# Mutating a nanobody against an N-acetyltransferase domain-containing protein from Eubacteriales

Target: MPDINLKAVLLVRLSEAELPDLEAFDCGDAEMNSFLKDEAYSEQESGMNSTILLYYQGELAAFCSVCCDSIPLSKKEREEEKIEAAYKVPAIKIARLGRAFKYKDYGVGSFLIDYVKDIAFELSASKVGVRFLTLDAYSGKEQYYSDKGFIRNEAMNKRMDGTVSMRADVFD

Starting nanobody, numbered sequentially along the chain: QVQLVESGGGLVRTGGSLRLSCAASGSVERILRTKWYRQAPGLQREWIATIWNNGRTNYASSVEGRFTGSRENEETVYLYLNNLEPEDTAVYYCEVYVNIYSLLYWGQGTQVTVSS

Co-folded model of the target and the binder:
């Protein structure tokens, strides 16, 4: 795995100034590429999500799009998590995560996940209740997120439509 | 830890030129990119140029071909304003981004006034 130079990493929220850089982004997934190029900015302007860009050495290396969500937990899951009051638990959803093919082995996805966790922790500490990060993993990606501390959401996966709902504790 | 001073603004006639400077001090080796914005009275702030520490640049369509940004060194970025028009009248700001969490430093601005 290449050693990333942290001094060459920049995390920014998508703005008009970054739009010229989106055209060349290629994570190897046409739908993900199209979302970033054609949809991310307008969705952000309408309040549907926020898109965070990771630049490495001046090149767009990864992005994620985040929004508010809540996840239902079964009684068993709530007992395991020591959550007594709520069936639906507040979360920040990583709705999209794309890594440029060139940088997929650089750990740029982990940087973005950690950054979102830091945001969620700061929100939970002083602004608004957030207990988990959550995401829906496509088949073949579950192990990737498990290696980053996510676990399956059993209540949600009974109604799954081809993805695996997962969570990570903001306070871990 | 980074401090910014914009300079080089002033009064110029239509068709004239100015060179704006963004001078940084402190931990300047941490600067990854510099952006230029402008704001005219009663209007929204407008992004106009981005200059990366590796020399790569991007421009808004409103100024492309007339404005040129360049990095002189770690401390100083220039923005060359050519073929100025009255519509370019604004306060011009630079802002710099440092690594990781996008630590943002913002200057006080420099006034550019273009007369007929």
């Amino acid at each position: 795995m290449p050693d990333i130079n942290l001094k060459a990493v920049l995390l920014v929220r998508l703005s008009e100034a970054e739009l010229p850089d989106l055209e060349a982004f290629d994570c190897g997934d046409a739908e993900m590429n199209s979302f970033l190029k054609d949809e991310a900015y307008s969705e952000q302007e309408s309040g549907m999500n926020s898109t965070i860009l990771l630049y490495y050495q001046g090149e767009l290396a990864a992005f994620c799009s985040v929004c508010c969500d809540s996840i239902p937990l079964s009684k068993k899951e709530r007992e395991e998590e020591k959550i007594e009051a709520a069936y639906k638990v507040p979360a920040i959803k990583i709705a999209r995560l794309g890594r440029a093919f060139k940088y997929k082995d650089y750990g740029v996805g982990s940087f973005l996940i950690d950054y979102v966790k830091d945001i969620a922790f700061e929100l939970s500490a002083s602004k608004v209740g957030v207990r988990f990060l959550t995401l829906d993993a496509y088949s073949g990606k579950e192990q990737y997120y498990s290696d980053k501390g996510f676990i399956r959401n059993e209540a949600m996966n009974k109604r799954m439509d081809g993805t695996v709902s997962m969570r990570a504790d903001v306070f871990d | 830890q980074v401090q910014l001073v914009e300079s080089g603004g002033g009064l110029v006639r239509t068709g004239g030129s100015l060179r704006l400077s963004c001078a940084a001090s402190g931990s300047v080796e941490r600067i990854l990119r510099t952006k230029w914005y402008r704001q005219a009275p009663g209007l929204q702030r407008e992004w106009i140029a981005t200059i990366w520490n590796n020399g790569r640049t991007n421009y808004a369509s409103s100024v492309e071909g007339r404005f040129t940004g360049s990095r002189e060194n770690e401390e100083t970025v220039y923005l060359y304003l050519n073929n100025l028009e009255p519509e370019d009248t604004a306060v011009y700001y630079c802002e710099v981004y440092v690594n990781i969490y996008s630590l943002l430093y913002w200057g006080q601005g420099t006034q550019v006034t273009v007369s007929s």

All structures and outcomes here were computed, and none was measured.

## W52F and I100T

The mutant carrying W52F and I100T was predicted to bind less well than the reference (the best design so far, here the start). In CDR2, W52 had rested on target L10, Y55 and G58. In CDR3, I100 had leaned on target V9 and made backbone hydrogen bonds with V9 and L11. Both replacements offered less nonpolar surface, but without a reliable pose neither could be singled out.

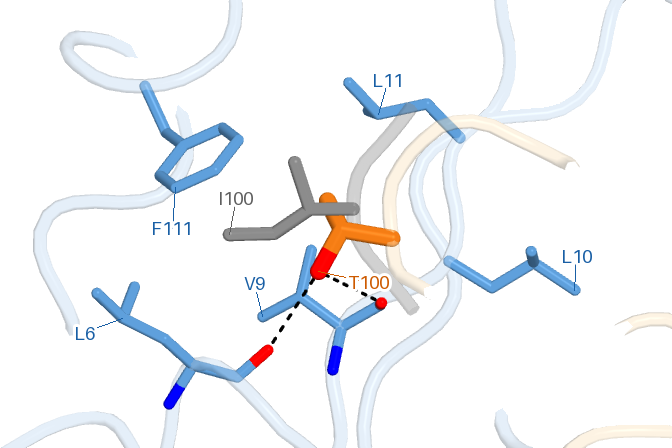
I100T near target V9, L10 and L11, with the old side chain gray, the new one orange and target residues blue. The close-ups each come from a single predicted structure, whose polar contacts are dashed; the discussion ignores those that don't recur across predictions.

## L32H, I100F, Y101F and S102D

Combining L32H, I100F, Y101F and S102D gave a large loss in predicted affinity. L32 in CDR1 had covered target A8 and L10, and S102 had hydrogen-bonded to the target's L11 backbone, while Y101 had no steady partner. The mutant could not be placed with confidence. Polar histidine on a greasy patch and aspartate near a backbone carbonyl were both plausible liabilities.

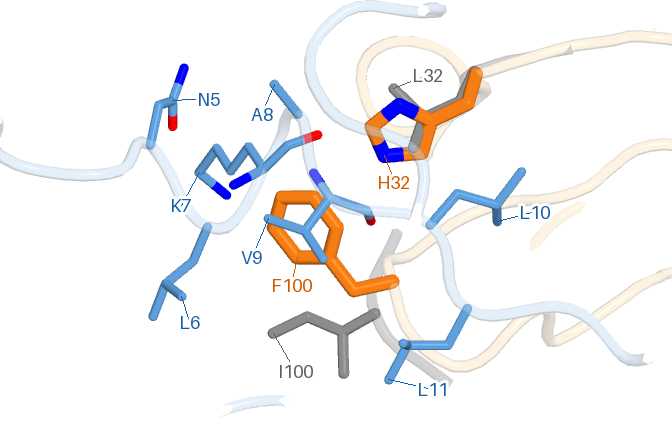
I100F and L32H by target A8 to L11, with the mutant overlaid on the earlier pose.

## N99D and I100T

The N99D and I100T mutations severely compromised predicted affinity, leaving the binding mode uncertain. N99 had only grazed target K7 and V9. Aspartate added a charge and removed a hydrogen-bond donor, perhaps costly beside the target's strand, though I100T may have contributed too.

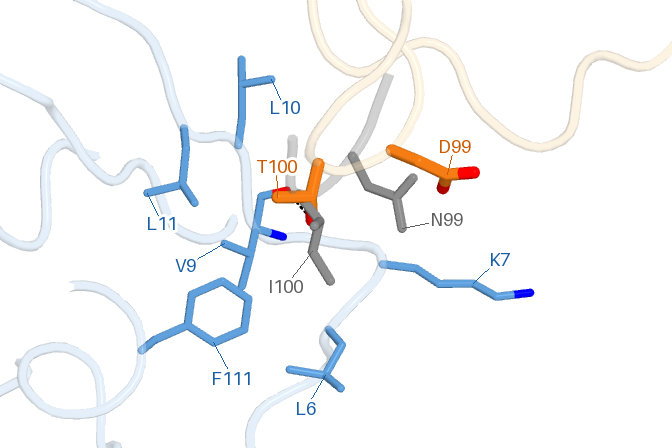
I100T and N99D near target K7, V9 and L11.

## I100V and S102R

With I100V and S102R, the binder fell far below the reference in predicted binding. No dependable pose emerged. Valine shortened the side chain lying on target V9, and arginine may have been too bulky where serine had bonded to the target's L11 backbone.

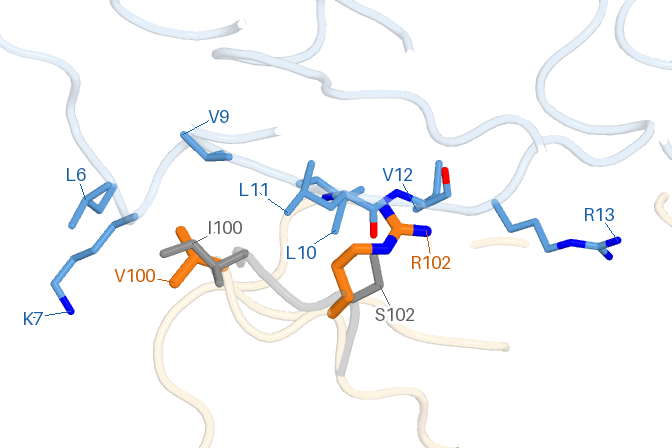
S102R and I100V along target V9 to R13, with the mutant superposed on the earlier pose.

## L32Q, K35W, N99F and I100W

For L32Q, K35W, N99F and I100W together, the prediction was a steep affinity loss, with no convincing complex. Glutamine put a polar group by target A8 and L10. Large rings replaced K35, which had brushed target A17, and both CDR3 residues beside target V9, so crowding was a possible cause.

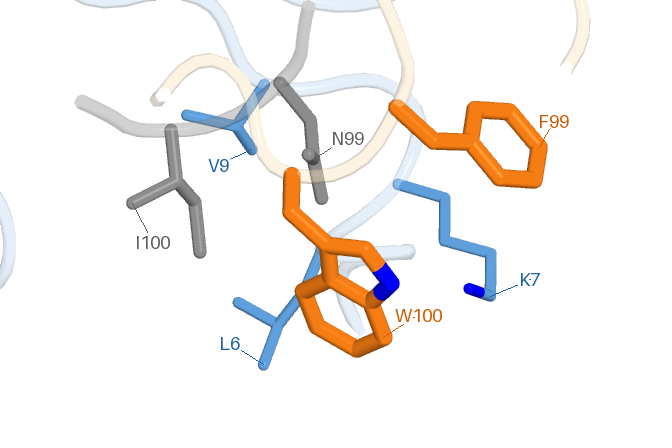
I100W and N99F near target L6, K7 and V9, with the mutant laid onto the earlier pose.

## R33A and W52F

The R33A and W52F mutations greatly boosted predicted affinity, and this mutant became the reference. R33 in CDR1 had lain against target L10 and formed a salt bridge with E18, whereas alanine only skimmed L10. F52 gave up target L10 but kept Y55 and G58, and binder N54 gained a hydrogen bond to the target's Q57 backbone.

The R33 salt bridge was evidently dispensable. Trimming two bulky residues around target L10 may have let the binder settle better, although neither mutation was tested alone.

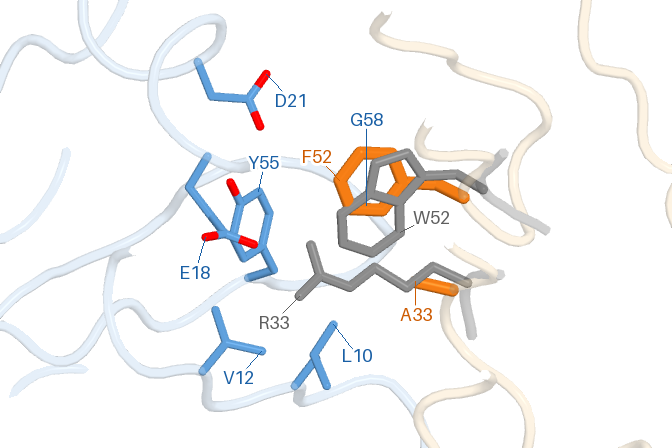
W52F and R33A with target L10, E18, Y55 and G58.

## L32T and Y101I

The mutant bearing L32T and Y101I was modelled as binding far more weakly than the reference. T32 kept target L10 but lost A8. Y101, which in the new reference lay against target L11 and Y115, became an isoleucine with no steady contact. Both shorter, beta-branched side chains probably lacked the reach to cover these surfaces.

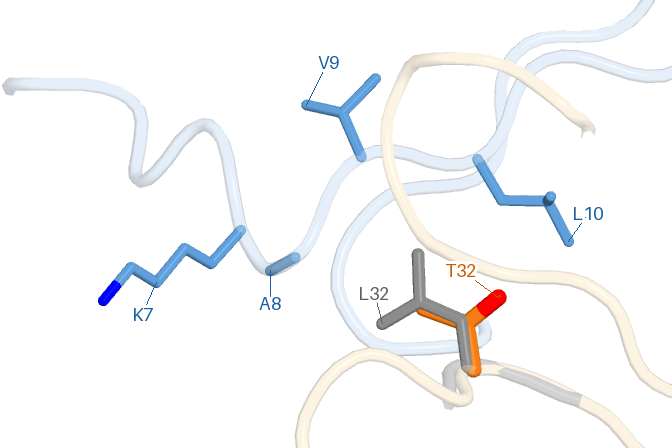
L32T beside target A8 and L10.

## N58R and Y101D

N58R with Y101D brought a heavy loss in predicted affinity and no trustworthy pose. N58 in CDR2 had sat against P20 and hydrogen-bonded to D21 on a target helix. Arginine could pair with an aspartate in principle, but may have been too long here. Y101D also put a charge where a ring had covered target L11 and Y115.

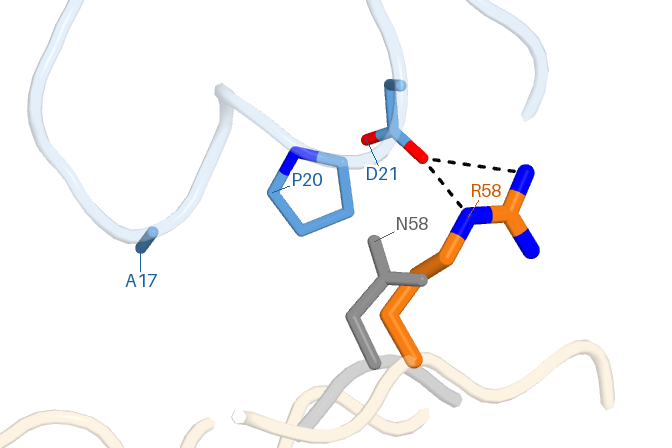
N58R near target A17, P20 and D21.

## V28D, Y97P, I100T and S102G

The V28D, Y97P, I100T and S102G mutations raised predicted affinity, and all four were carried into the new reference. Position 28 had no steady contact before or after. Y97 had touched target L10 and V12, while proline kept only V12. T100 lost isoleucine's backbone bond to target V9 and its packing on F111, and G102 lost a faint touch on L11.

In exchange, binder N99 gained a hydrogen bond to the target's V9 backbone, and framework W47 came against target P20. Proline and glycine may have reshaped CDR3 so that N99 took over at the strand. I100T had appeared in two weaker mutants, so its effect possibly depended on its neighbors.

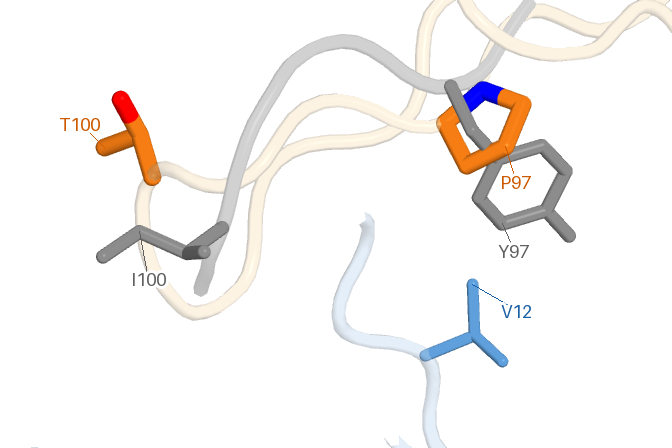
I100T and Y97P with target V12, the old binder superposed on the new pose.

## L32W, T50N, N58G and N99G

Carrying L32W, T50N, N58G and N99G, the binder was predicted to bind much worse than the reference, and its position was unresolved. The glycines removed side chains at two polar contacts, N58 with target D21 and N99 with the backbone of target V9 and L11. Tryptophan may have overfilled the space by target A8 and L10, while T50 had only brushed A17.

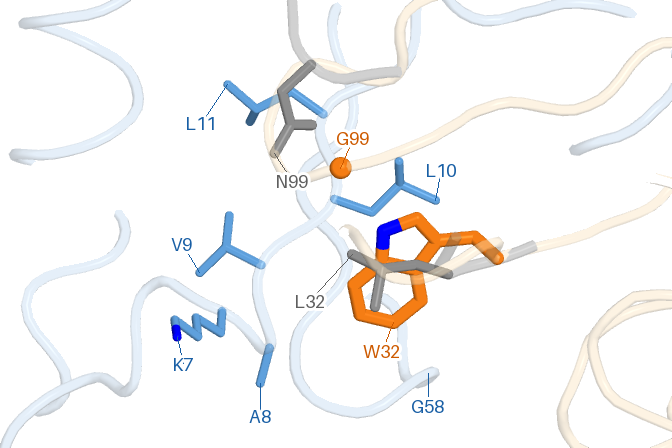
L32W and N99G near target A8 to L11.

## A33V and T50K

A33V plus T50K produced a sharp drop in predicted affinity, with no credible pose. A33 and T50 had only grazed target L10 and A17, respectively. Both replacements were larger, which suggested that light contact did not mean spare room.

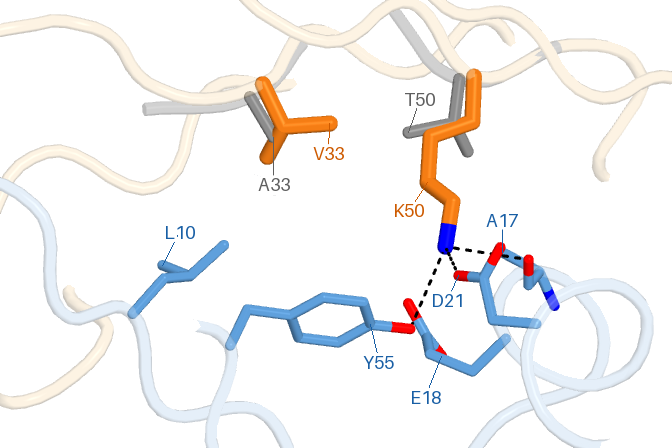
T50K and A33V near target L10, A17 and E18.

## R30N and L103T

The R30N and L103T mutations left predicted affinity about the same, so the reference stayed. R30 lost a marginal touch on target K7, and position 103 had no steady contact either way, consistent with peripheral roles. P97's contact with target V12 and N99's bond to target V9 also disappeared, so the contacts did not fully explain the tie.

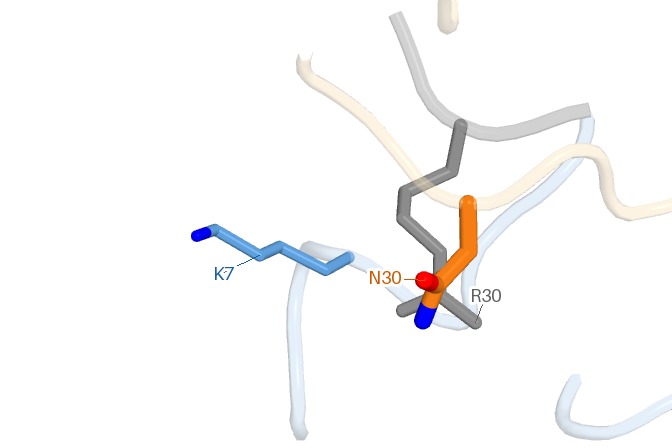
R30N beside target K7.

## V98I and N99W

The mutant with V98I and N99W trailed the reference in predicted binding. I98 lost valine's slight contact with target L11. W99 lay against target L11 and F111 but gave up asparagine's hydrogen bonds to the V9 and L11 backbone. The added nonpolar contact apparently did not make up for them.

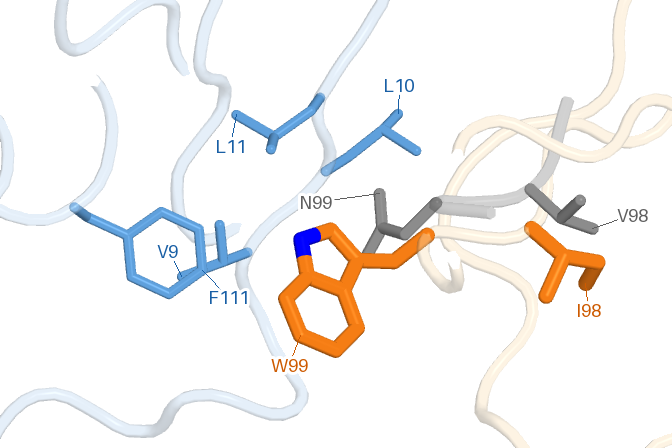
N99W and V98I with target V9, L11 and F111.

## F52L and Y101R

Pairing F52L with Y101R led to a major loss in predicted affinity. Leucine lost target Y55 and scarcely reached G58. Y101 had by now shifted onto target I119, whereas arginine merely grazed Y115 and E122. Binder N54 gained packing and a backbone hydrogen bond at target G58, but W47 left target P20. Flat rings seemed to suit both mutated sites better.

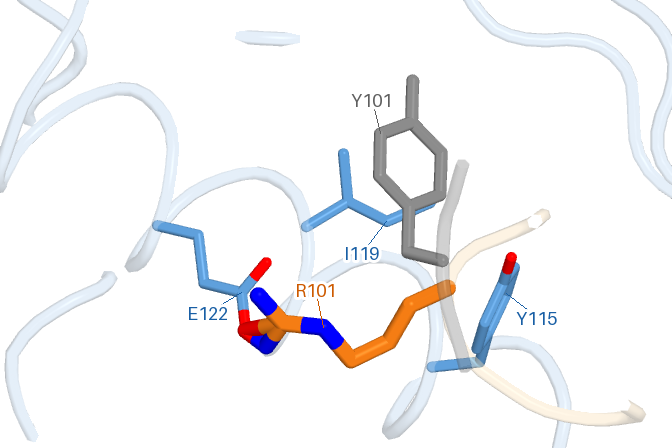
Y101R near target Y115, I119 and E122.

## L32I, N58H, N99E and Y101V

The L32I, N58H, N99E and Y101V mutations badly weakened predicted affinity, and no clear binding mode remained. They altered the contacts with target A8 and L10, P20 and D21, the V9 and L11 backbone, and I119, respectively. Glutamate's side chain cannot donate hydrogen bonds as asparagine's does, but it was only one suspect among four.

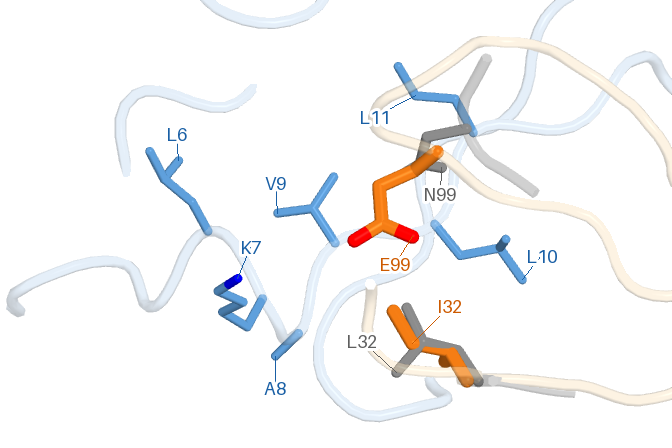
L32I and N99E along target A8 to L11.

## A33Y and V98H

With A33Y and V98H, the binder was expected to bind far less well than the reference and could not be reliably positioned. The old side chains had lightly touched target L10 and L11, respectively. Tyrosine may have restored the bulk that R33A removed, while histidine brought a polar ring toward a leucine.

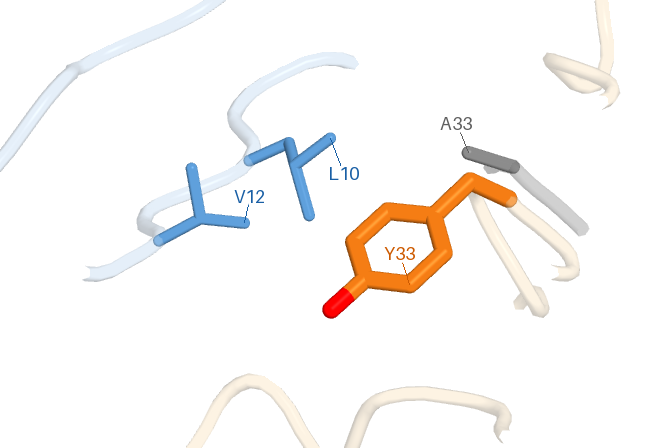
A33Y near target L10 and V12.

## R30N and F52G

R30N with F52G meant a large loss in predicted affinity and an undetermined pose. R30 had hardly reached target K7, and R30N had been tolerated alongside L103T. The likelier cause was therefore F52G, which removed the ring lying on target Y55 and G58.

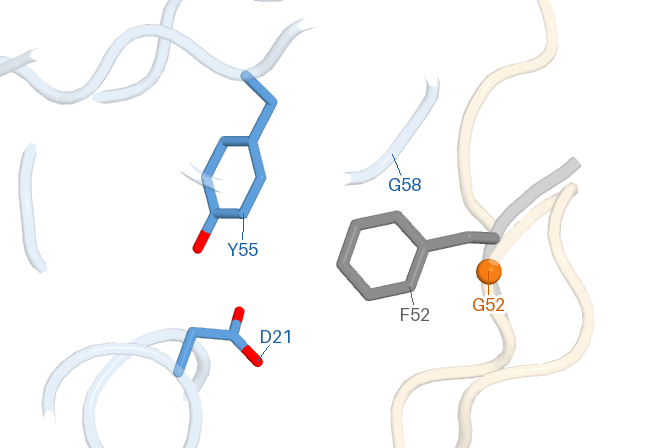
F52G near target D21, Y55 and G58.

## The best design

The best design carried V28D, R33A, W52F, Y97P, I100T and S102G. It was predicted to bind far better than the start, with moderate confidence in the interface.

Final sequence: QVQLVESGGGLVRTGGSLRLSCAASGSDERILATKWYRQAPGLQREWIATIFNNGRTNYASSVEGRFTGSRENEETVYLYLNNLEPEDTAVYYCEVPVNTYGLLYWGQGTQVTVSS

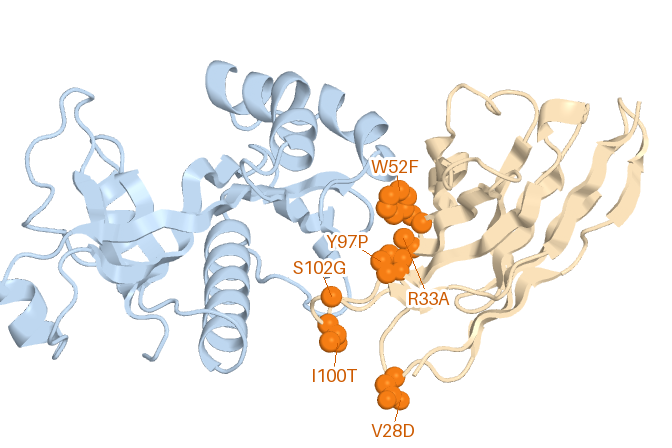
The final complex, with the target pale blue, the binder pale orange and side chains that differ from the start as orange spheres.

## What this target wants

Along the target's strand from V9 to V12 and the adjoining A8, the predictions favored leucine at binder position 32, a small alanine at 33, and asparagine at 99 to hydrogen-bond with the backbone. P97 rested on target V12. They also favored aromatic rings at binder positions 52, against target Y55 and G58, and 101, against target I119.

On the target helix from E16 to D21, the favored design used W47 for packing, N58 for contact with P20 and a hydrogen bond to D21, and K35 and R56 for salt bridges to E18 and D21. N54 and R56 also bonded to the target backbone at Q57 and G58. W47, N54 and R56 were never varied.

The predictions argued against bulk at binder positions 33 and 50, losing the rings at 52 and 101, and replacing L32, N58 or N99. Every mutant combined several mutations, so these preferences remain inferences.